# An antibody Fv against polyhydroxyalkanoic acid synthase

The starting design is an antibody Fv that sits across a largely helical face of its target, polyhydroxyalkanoic acid synthase from Pseudomonadota.

Starting design: VH: DVQLQESGPSLVKPSQTLSLTCSVTGDPDSDFSVSWIRKFPGNRLEYMGYVRSRRFINYNPSLKSRISITRDTSKNQYYLDLNSVTTEDTATYYCANGQGDYWGQGTLVTVSA VL: DIVLTQSPATLSVTPGNSVSLSCRASQSLAFFLHWYQQKSHESPRLLIKYADELMSGIPSRFSGSGSGTDFTLSINSVETEDFGMYFCQQSLLFLRTFGGGTKLEIK

Target: MSNFVIHREHGISKAQAFEITEDWIVSAEKDYKMHCDVVRSDEQIRVNFSRAGVTGTLTVDDKVFDMQAKLGFLFKSFLPLIEKTVNQNLDNALQAVKDR

Structure prediction before any mutation:
């Protein structure tokens, strides 16, 4: 099992960060066949996501996006690609919000 | 059932902006997403971009300086703008949902002086 | 970039015979590989998603297999409506890529 961590300060409003998080939840379920258990509060969104070979947690609050995941053997070689893709998508989402 | 249809000009001059509309009908859900794909002469397919929301858009890096994909959710329409076109942009343009199980009919756009 | 190489480029077959089409990826896709059919003057049609999941309404003579880097689309007892182009497409990344296609034509 390989651990995977992304921790990013976002610099946008909590409401905007939550909207980005909702888009990610939909994509995880529709595009990557993940099951997501989501707990929403005024302070944060916490997502426990899983599928065969992948488990993890995304926590988003007014300051940070924090993702931690464990990848099984089948997905071990994808770690650099997943990290690049998640970071690139976050960069794009933050830029779209800030360009308003 | 969901239906997609492309519309826009069939002829565009070099250096202009190619603008296409994808109209979605048939009761799409609120989380509907759209991809734009083009097919060049010679049967090569190129994925141009994917949009789920203003905050969730991915562009083909080869096009990123020239492409814009936007949406109007009140009209269920998605827009493709491709700036500074050349004859190399002559292709049949398709819109499809993000899962790829619904496609528009395609529209041929010729870029010619 | 993930490159998908389809072979053969053209496959001539007599209706009633069976064929296999190959798609090879430049890196592992696990099972994030899909197959499309495109007939002349038509839009692409999704046949198989995630390597082996046959789409609703697609005849059972179509099947998919493989994982990682090597994938196969099989057509048992080809029918005349099956002639056309076949493309594989990866979805491991949001920047999806297509193979160059295999043309299935009557012998």
């Amino acid at each position: 099992m390989s651990n995977f961590v992304i921790h990013r300060e976002h610099g946008i409003s909590k409401a905007q960060a939550f909207e980005i998080t909702e888009d990610w939840i939909v994509s995880a379920e529709k595009d990557y066949k993940m099951h997501c258990d989501v707990v929403r509060s005024d302070e944060q969104i916490r997502v426990n996501f899983s599928r065969a070979g992948v488990t993890g947690t995304l926590t988003v609050d007014d300051k940070v996006f924090d993702m931690q995941a464990k990848l099984g053997f089948l997905f071990k070689s994808f770690l650099p690609l997943i990290e690049k893709t998640v970071n690139q998508n976050l960069d794009n989402a933050l830029q779209a919000v800030k360009d308003r | 059932d969901v239906q997609l249809q492309e519309s826009g000009p069939s002829l565009v001059k070099p250096s202009q902006t190619l603008s296409l509309t994808c109209s979605v009908t048939g009761d799409p859900d609120s989380d509907f997403s759209v991809s734009w794909i083009r097919k060049f002469p010679g049967n090569r397919l190129e994925y141009m971009g994917y949009v789920r929301s203003r905050r969730f858009i991915n562009y083909n890096p080869s096009l990123k300086s020239r492409i814009s994909i936007t949406r109007d959710t009140s009209k269920n329409q998605y827009y493709l703008d491709l700036n500074s076109v050349t004859t190399e942009d002559t292709a049949t343009y398709y819109c499809a949902n993000g899962q790829g199980d619904y496609w528009g009919q395609g529209t041929l756009v010729t870029v010619s002086a | 970039d993930i490159v998908l190489t389809q072979s053969p480029a053209t496959l001539s077959v007599t209706p009633g015979n069976s064929v296999s089409l190959s798609c090879r990826a430049s890196q592992s896709l696990a099972f994030f590989l899909h197959w499309y059919q495109q007939k002349s003057h038509e839009s692409p049609r999704l046949l198989i998603k995630y390597a082996d999941e046959l789409m609703s309404g697609i005849p059972s003579r179509f099947s998919g297999s493989g994982s990682g880097t090597d994938f196969t689309l099989s057509i048992n007892s080809v029918e005349t409506e099956d002639f056309g182009m076949y493309f594989c497409q990866q979805s491991l990344l949001f920047l999806r890529t297509f193979g160059g296609g295999t043309k299935l034509e009557i012998k």

Binder residues carry the prefix H: (heavy) or L: (light), target residues have none, and numbering is sequential along each chain. All structures and changes in binding come from computation, not experiment.

CDR-H2 lies along a target helix, where H:R55 pairs with E19 and D23, and H:R52 with D31. The light chain covers Y32, K33, R51 and the hydrophobic F78 and L81. Each mutant is made from, and compared with, the best design so far, called the template.

## The rim and the surroundings of D31

Swapping H:R54→N and L:L29→V leaves predicted affinity about the same. The asparagine removes a like-charge approach to R100 but only grazes A96, and the valine gives up a faint contact with F78. Neither swap is kept.

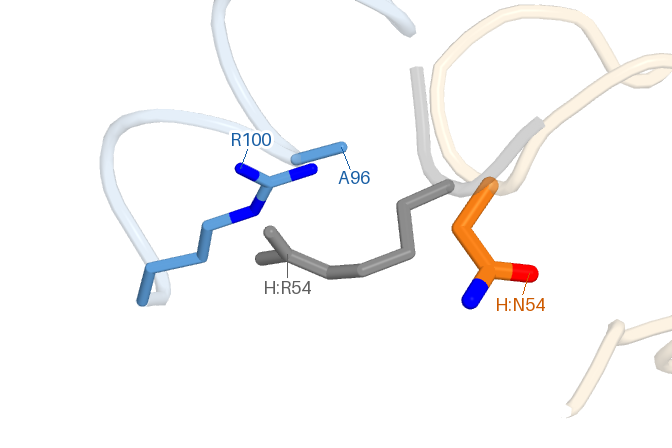
H:R54→N near A96 and R100, with the old side chain gray, the new one orange and target residues blue. Throughout, dashed lines are the polar contacts of just the one model drawn; a bond that most other predictions lack is treated as absent in the text.

The mutant H:F56→K, H:Q99→K, L:F94→R underperforms badly in silico. The phenylalanines lay against W24 and Y32, and the glutamine hydrogen-bonded to D31. No reliable pose emerges, perhaps because charges suit those aromatic surfaces poorly.

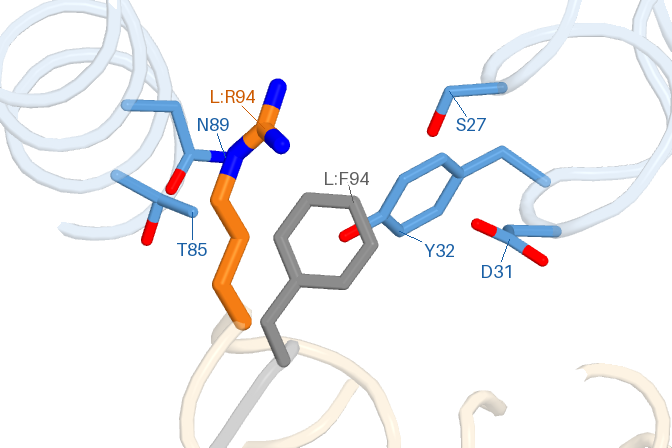
L:F94→R near Y32, T85 and N89.

With H:Q99→R and L:Y50→L, affinity is expected to fall sharply. Both original residues hydrogen-bonded to D31, and the tyrosine also rested on K33. These losses may matter, but the mutant cannot be placed with confidence.

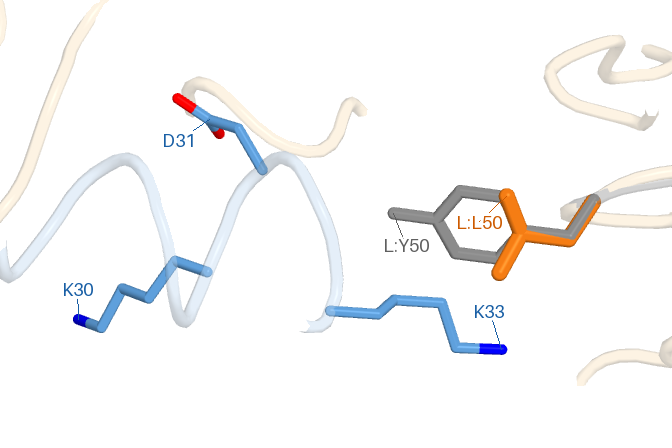
L:Y50→L, overlaid on the template's pose, near K30, D31 and K33.

After H:D31→G and H:D101→E, the modelled interface improves, and both swaps enter the template. The aspartate leaned on V26, whereas glycine merely brushes V26 and K30. H:101 has no lasting target contact either way, so the contacts leave the gain unexplained.

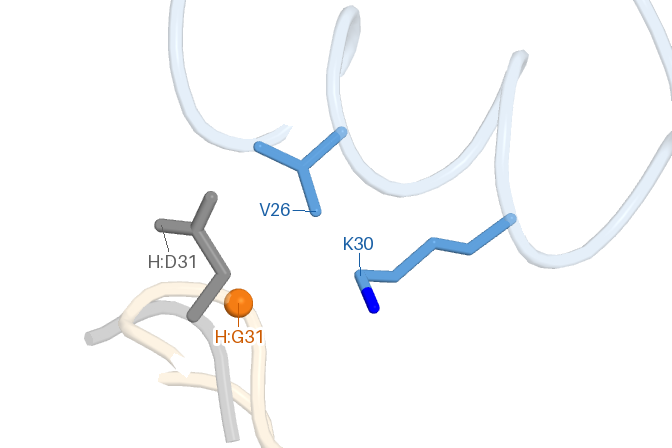
H:D31→G beside V26 and K30.

Combining L:F31→G with L:R96→Q is expected to enhance affinity, and this mutant becomes the template. L:F32 takes over the contact with R51 from the deleted ring, while the template's salt bridge from L:R96 to D31 disappears. Why this trade helps is unclear.

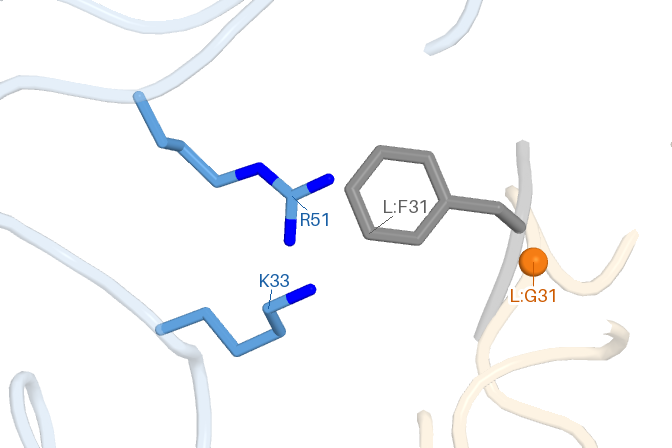
L:F31→G near K33 and R51.

## CDR-H2 and the helix around D23

The pair H:R55→I and L:G31→F underperforms the template in silico. Isoleucine touches I20 and A93 but cannot replace the arginine's salt bridges to E19 and D23, a plausible cost. The restored phenylalanine meets R51 again, and L:F32 leaves Y32.

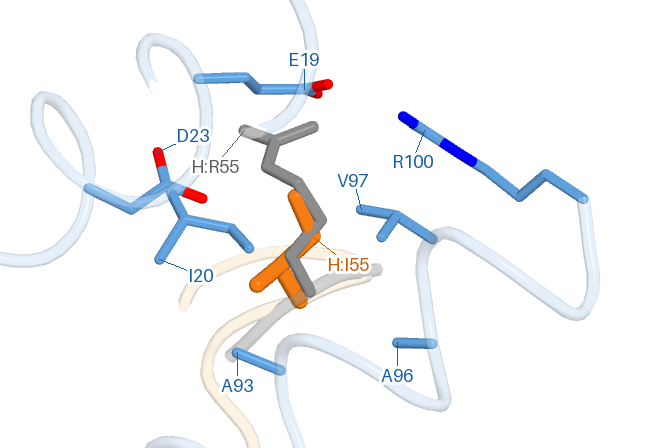
H:R55→I among E19, I20, D23 and A93.

The mutant H:R52→S, H:R55→I, L:G31→F outperforms the template in silico and replaces it. Only H:R52→S separates it from the previous mutant, so that swap makes the difference in this background. The arginine bridged to D31; the serine hydrogen-bonds to D23, and its small size may permit the accompanying shift in pose.

H:I55 now nestles among E19, I20, A93 and V97, with its backbone bonded to D23, while L:F31 lies against K33 and A52. New hydrogen bonds join H:S33 to D31, H:Y50 to S27 and the H:G31 backbone to K30.

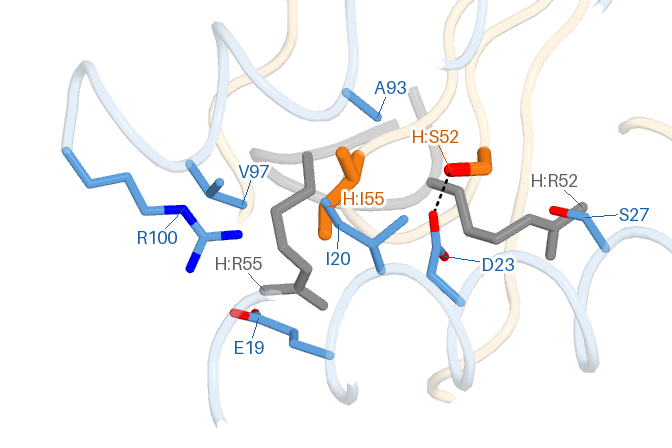
H:R55→I and H:R52→S near I20, D23, S27 and V97.

The modelled interface deteriorates greatly with H:S52→N, H:R54→N and L:L92→I. Although H:N54 bonds to D23, H:52 and H:S53 no longer do, and L:I92 keeps F75 but loses L74. The polar network around D23 may need a very small residue at H:52.

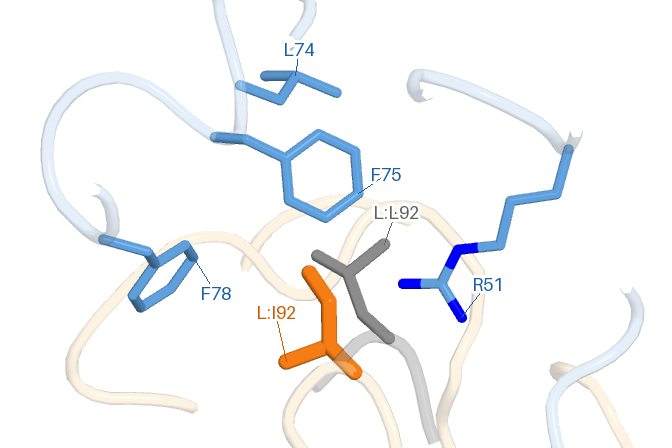
L:L92→I near R51, L74 and F75.

Together, H:I55→G and L:A30→L are expected to reduce affinity. The leucine reaches A52 and L74, but glycine retains none of the isoleucine's contacts. The pose shifts and H:S52 and H:S53 release D23, suggesting that the isoleucine helps seat the loop.

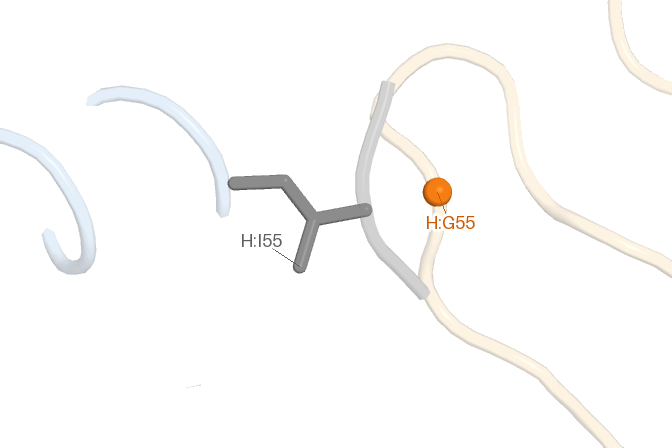
H:I55→G, with the old binder overlaid on the new pose.

A mutant carrying H:Y50→V and H:R54→N underperforms in silico. Valine cannot reproduce the tyrosine's hydrogen bonds to S27 and D31 and hardly reaches Y32. H:N54 again bonds to D23 while H:S52 and H:S53 let go, so either swap could contribute.

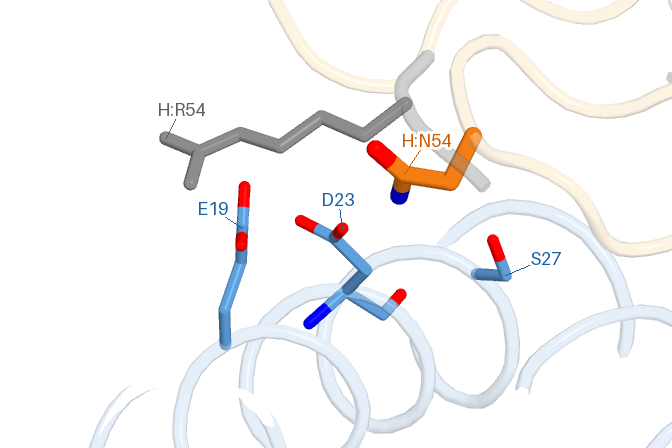
H:R54→N near E19, D23 and S27.

## The light chain at R51 and the L74–F78 patch

Introducing H:G98→L and L:Q27→W is expected to reduce affinity substantially. Tryptophan extends the glutamine's F78 contact to L74 and S77. Leucine presses on D31, which glycine only skimmed, and H:Y50 loses its bonds to S27 and D31. Crowding at this polar site may outweigh the added surface.

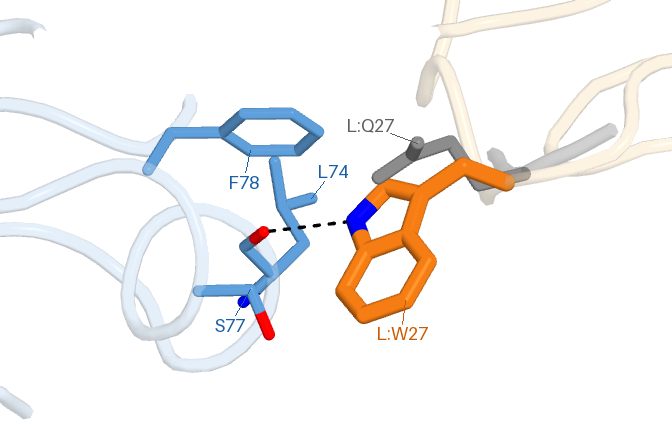
L:Q27→W against L74, S77 and F78.

With H:S53→R, L:F32→E and L:L92→E, the modelled interface deteriorates. Both glutamates form salt bridges with R51, but the ring's contacts with K33 and A52 vanish, as does the serine's bond to D23. Charge pairing apparently fails to repay these losses, possibly because charged groups are costly to strip of water.

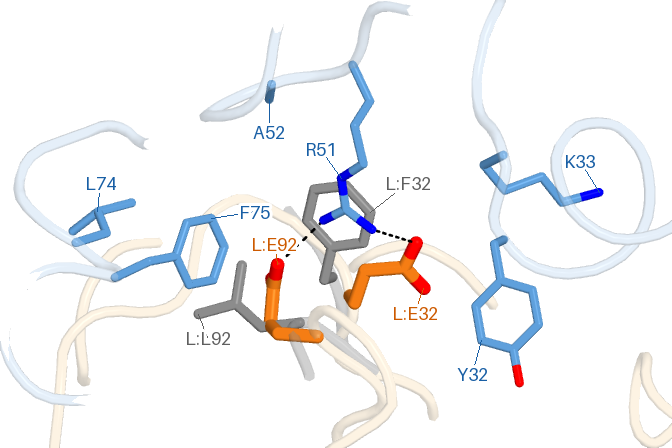
L:F32→E and L:L92→E around K33, R51, A52 and F75.

## The K30–Y32 stretch and the loops around it

The swaps H:G31→S and H:G100→K are expected to enhance affinity, and both are carried forward. Serine keeps the backbone hydrogen bond to K30 and adds one through its hydroxyl. That is a plausible source of the gain, although H:K100, which like the glycine makes no persistent target contact, could act indirectly. Elsewhere, H:F56 gains Y32, while H:S53 releases D23 and H:Q99 releases D31.

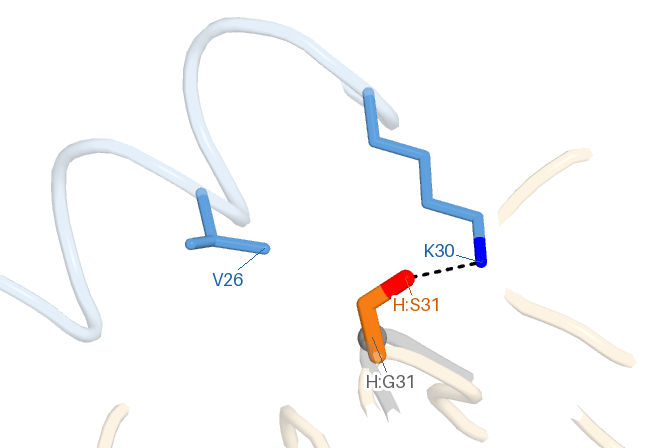
H:G31→S beside V26 and K30.

The mutant L:L93→Y, L:F94→A underperforms by a wide margin in silico. The leucine lay on F75 and F78, whereas tyrosine meets L81, and alanine abandons the phenylalanine's contacts with Y32 and T85. The pose shifts and heavy-chain bonds to S27, K30 and D31 break, suggesting that CDR-L3 helps position the whole Fv.

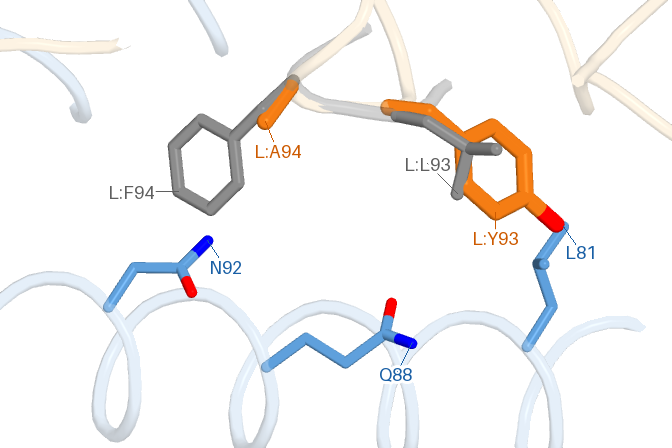
L:L93→Y and L:F94→A near L81, Q88 and N92, with the old binder overlaid on the new pose.

After H:D29→T and H:S33→D, the modelled interface deteriorates severely. Threonine forfeits the salt bridge to K30, and the new aspartate puts a negative charge beside D31, where serine offered a hydrogen bond. Both swaps appear to work against the local charges.

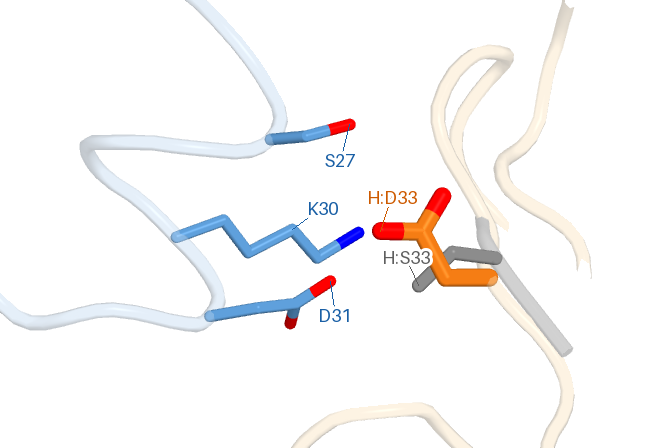
H:S33→D near S27, K30 and D31.

Pairing H:G98→L with L:L93→K is expected to reduce affinity greatly. No dependable pose is available to show why. Leucine may again crowd D31, and lysine is a poor chemical match for F75 and F78, where L:L93 rested.

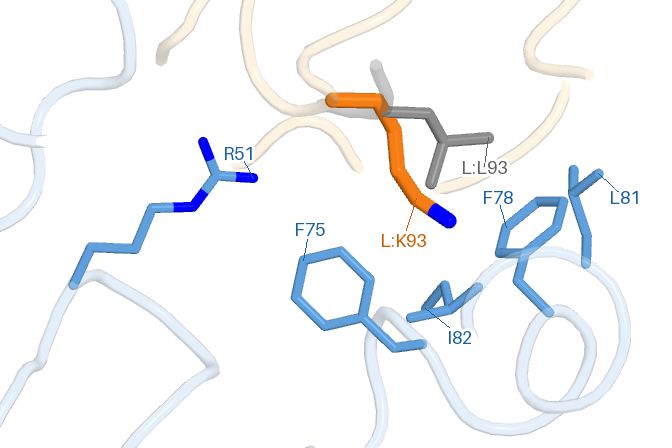
L:L93→K, overlaid on the template's pose, near F75 and F78.

The combination H:I57→N and L:F94→I underperforms heavily in silico. H:57 stays at the fringe near N89 and N92, but neighbouring H:N58 loses its bond to N89. L:I94 holds T85 without reaching Y32, which H:F56 also leaves. Hydrophobicity alone may not replace a ring at L:94.

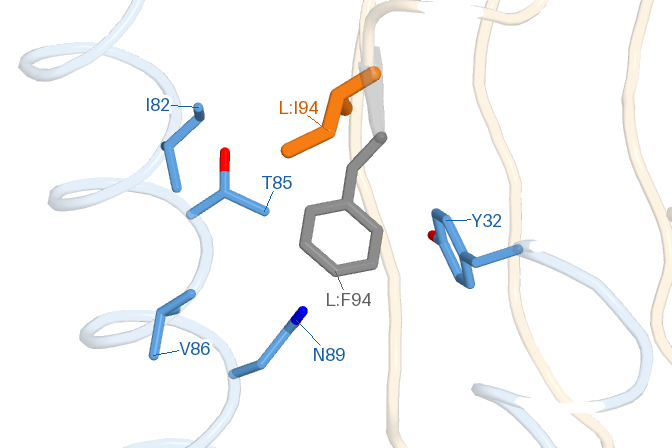
L:F94→I near Y32, T85 and N89.

With H:F56→L, H:G98→A and L:L92→I, the modelled interface deteriorates sharply. H:L56 keeps D23 and W24 but misses Y32 and N89. Contacts at the other swapped positions hardly change, although H:D29 and H:S31 lose side-chain bonds to K30. The missing ring is a reasonable suspect, but its effect is not isolated.

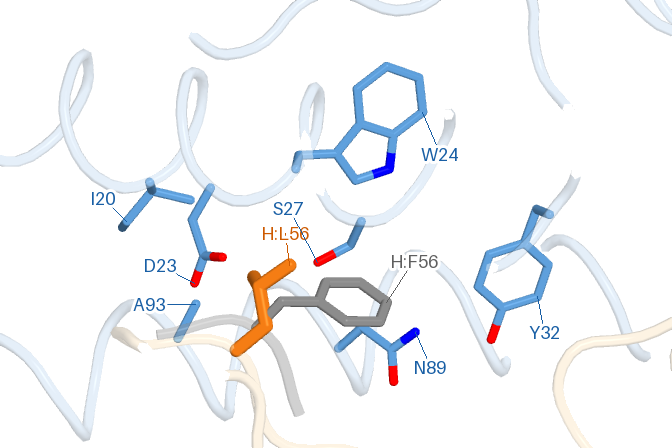
H:F56→L among D23, W24, Y32 and N89.

## The whole interface

The best design is the template that took up H:G31→S and H:G100→K, and it far outperforms the starting design in silico. Its net swaps are H:D31→S, H:R52→S, H:R55→I, H:G100→K, H:D101→E and L:R96→Q.

Final design: VH: DVQLQESGPSLVKPSQTLSLTCSVTGDPDSSFSVSWIRKFPGNRLEYMGYVSSRIFINYNPSLKSRISITRDTSKNQYYLDLNSVTTEDTATYYCANGQKEYWGQGTLVTVSA VL: DIVLTQSPATLSVTPGNSVSLSCRASQSLAFFLHWYQQKSHESPRLLIKYADELMSGIPSRFSGSGSGTDFTLSINSVETEDFGMYFCQQSLLFLQTFGGGTKLEIK

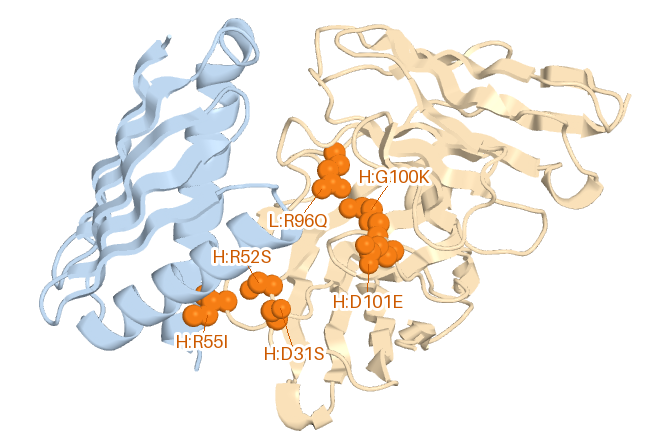
The final complex, with the target pale blue, the binder pale orange and side chains that differ from the start as orange spheres.

Along the target's D23–D31 stretch, the predictions favor well-placed polar groups: serines at H:31, H:33 and H:52, tyrosine at H:50, and an acid at H:29 facing K30. Isoleucine at H:55 suits the I20, A93 and V97 surface when serine at H:52 accompanies it. Aromatic rings are favored at H:56 and L:94 around Y32 and at L:32 against R51, with leucines at L:92 and L:93 on the F75–F78 patch.

The predictions disfavor an acid at H:33 or added bulk at H:98 beside D31, charges on the hydrophobic patches, and smaller replacements for the rings around Y32. Because every mutant combines swaps, most of these preferences remain inferences about individual positions.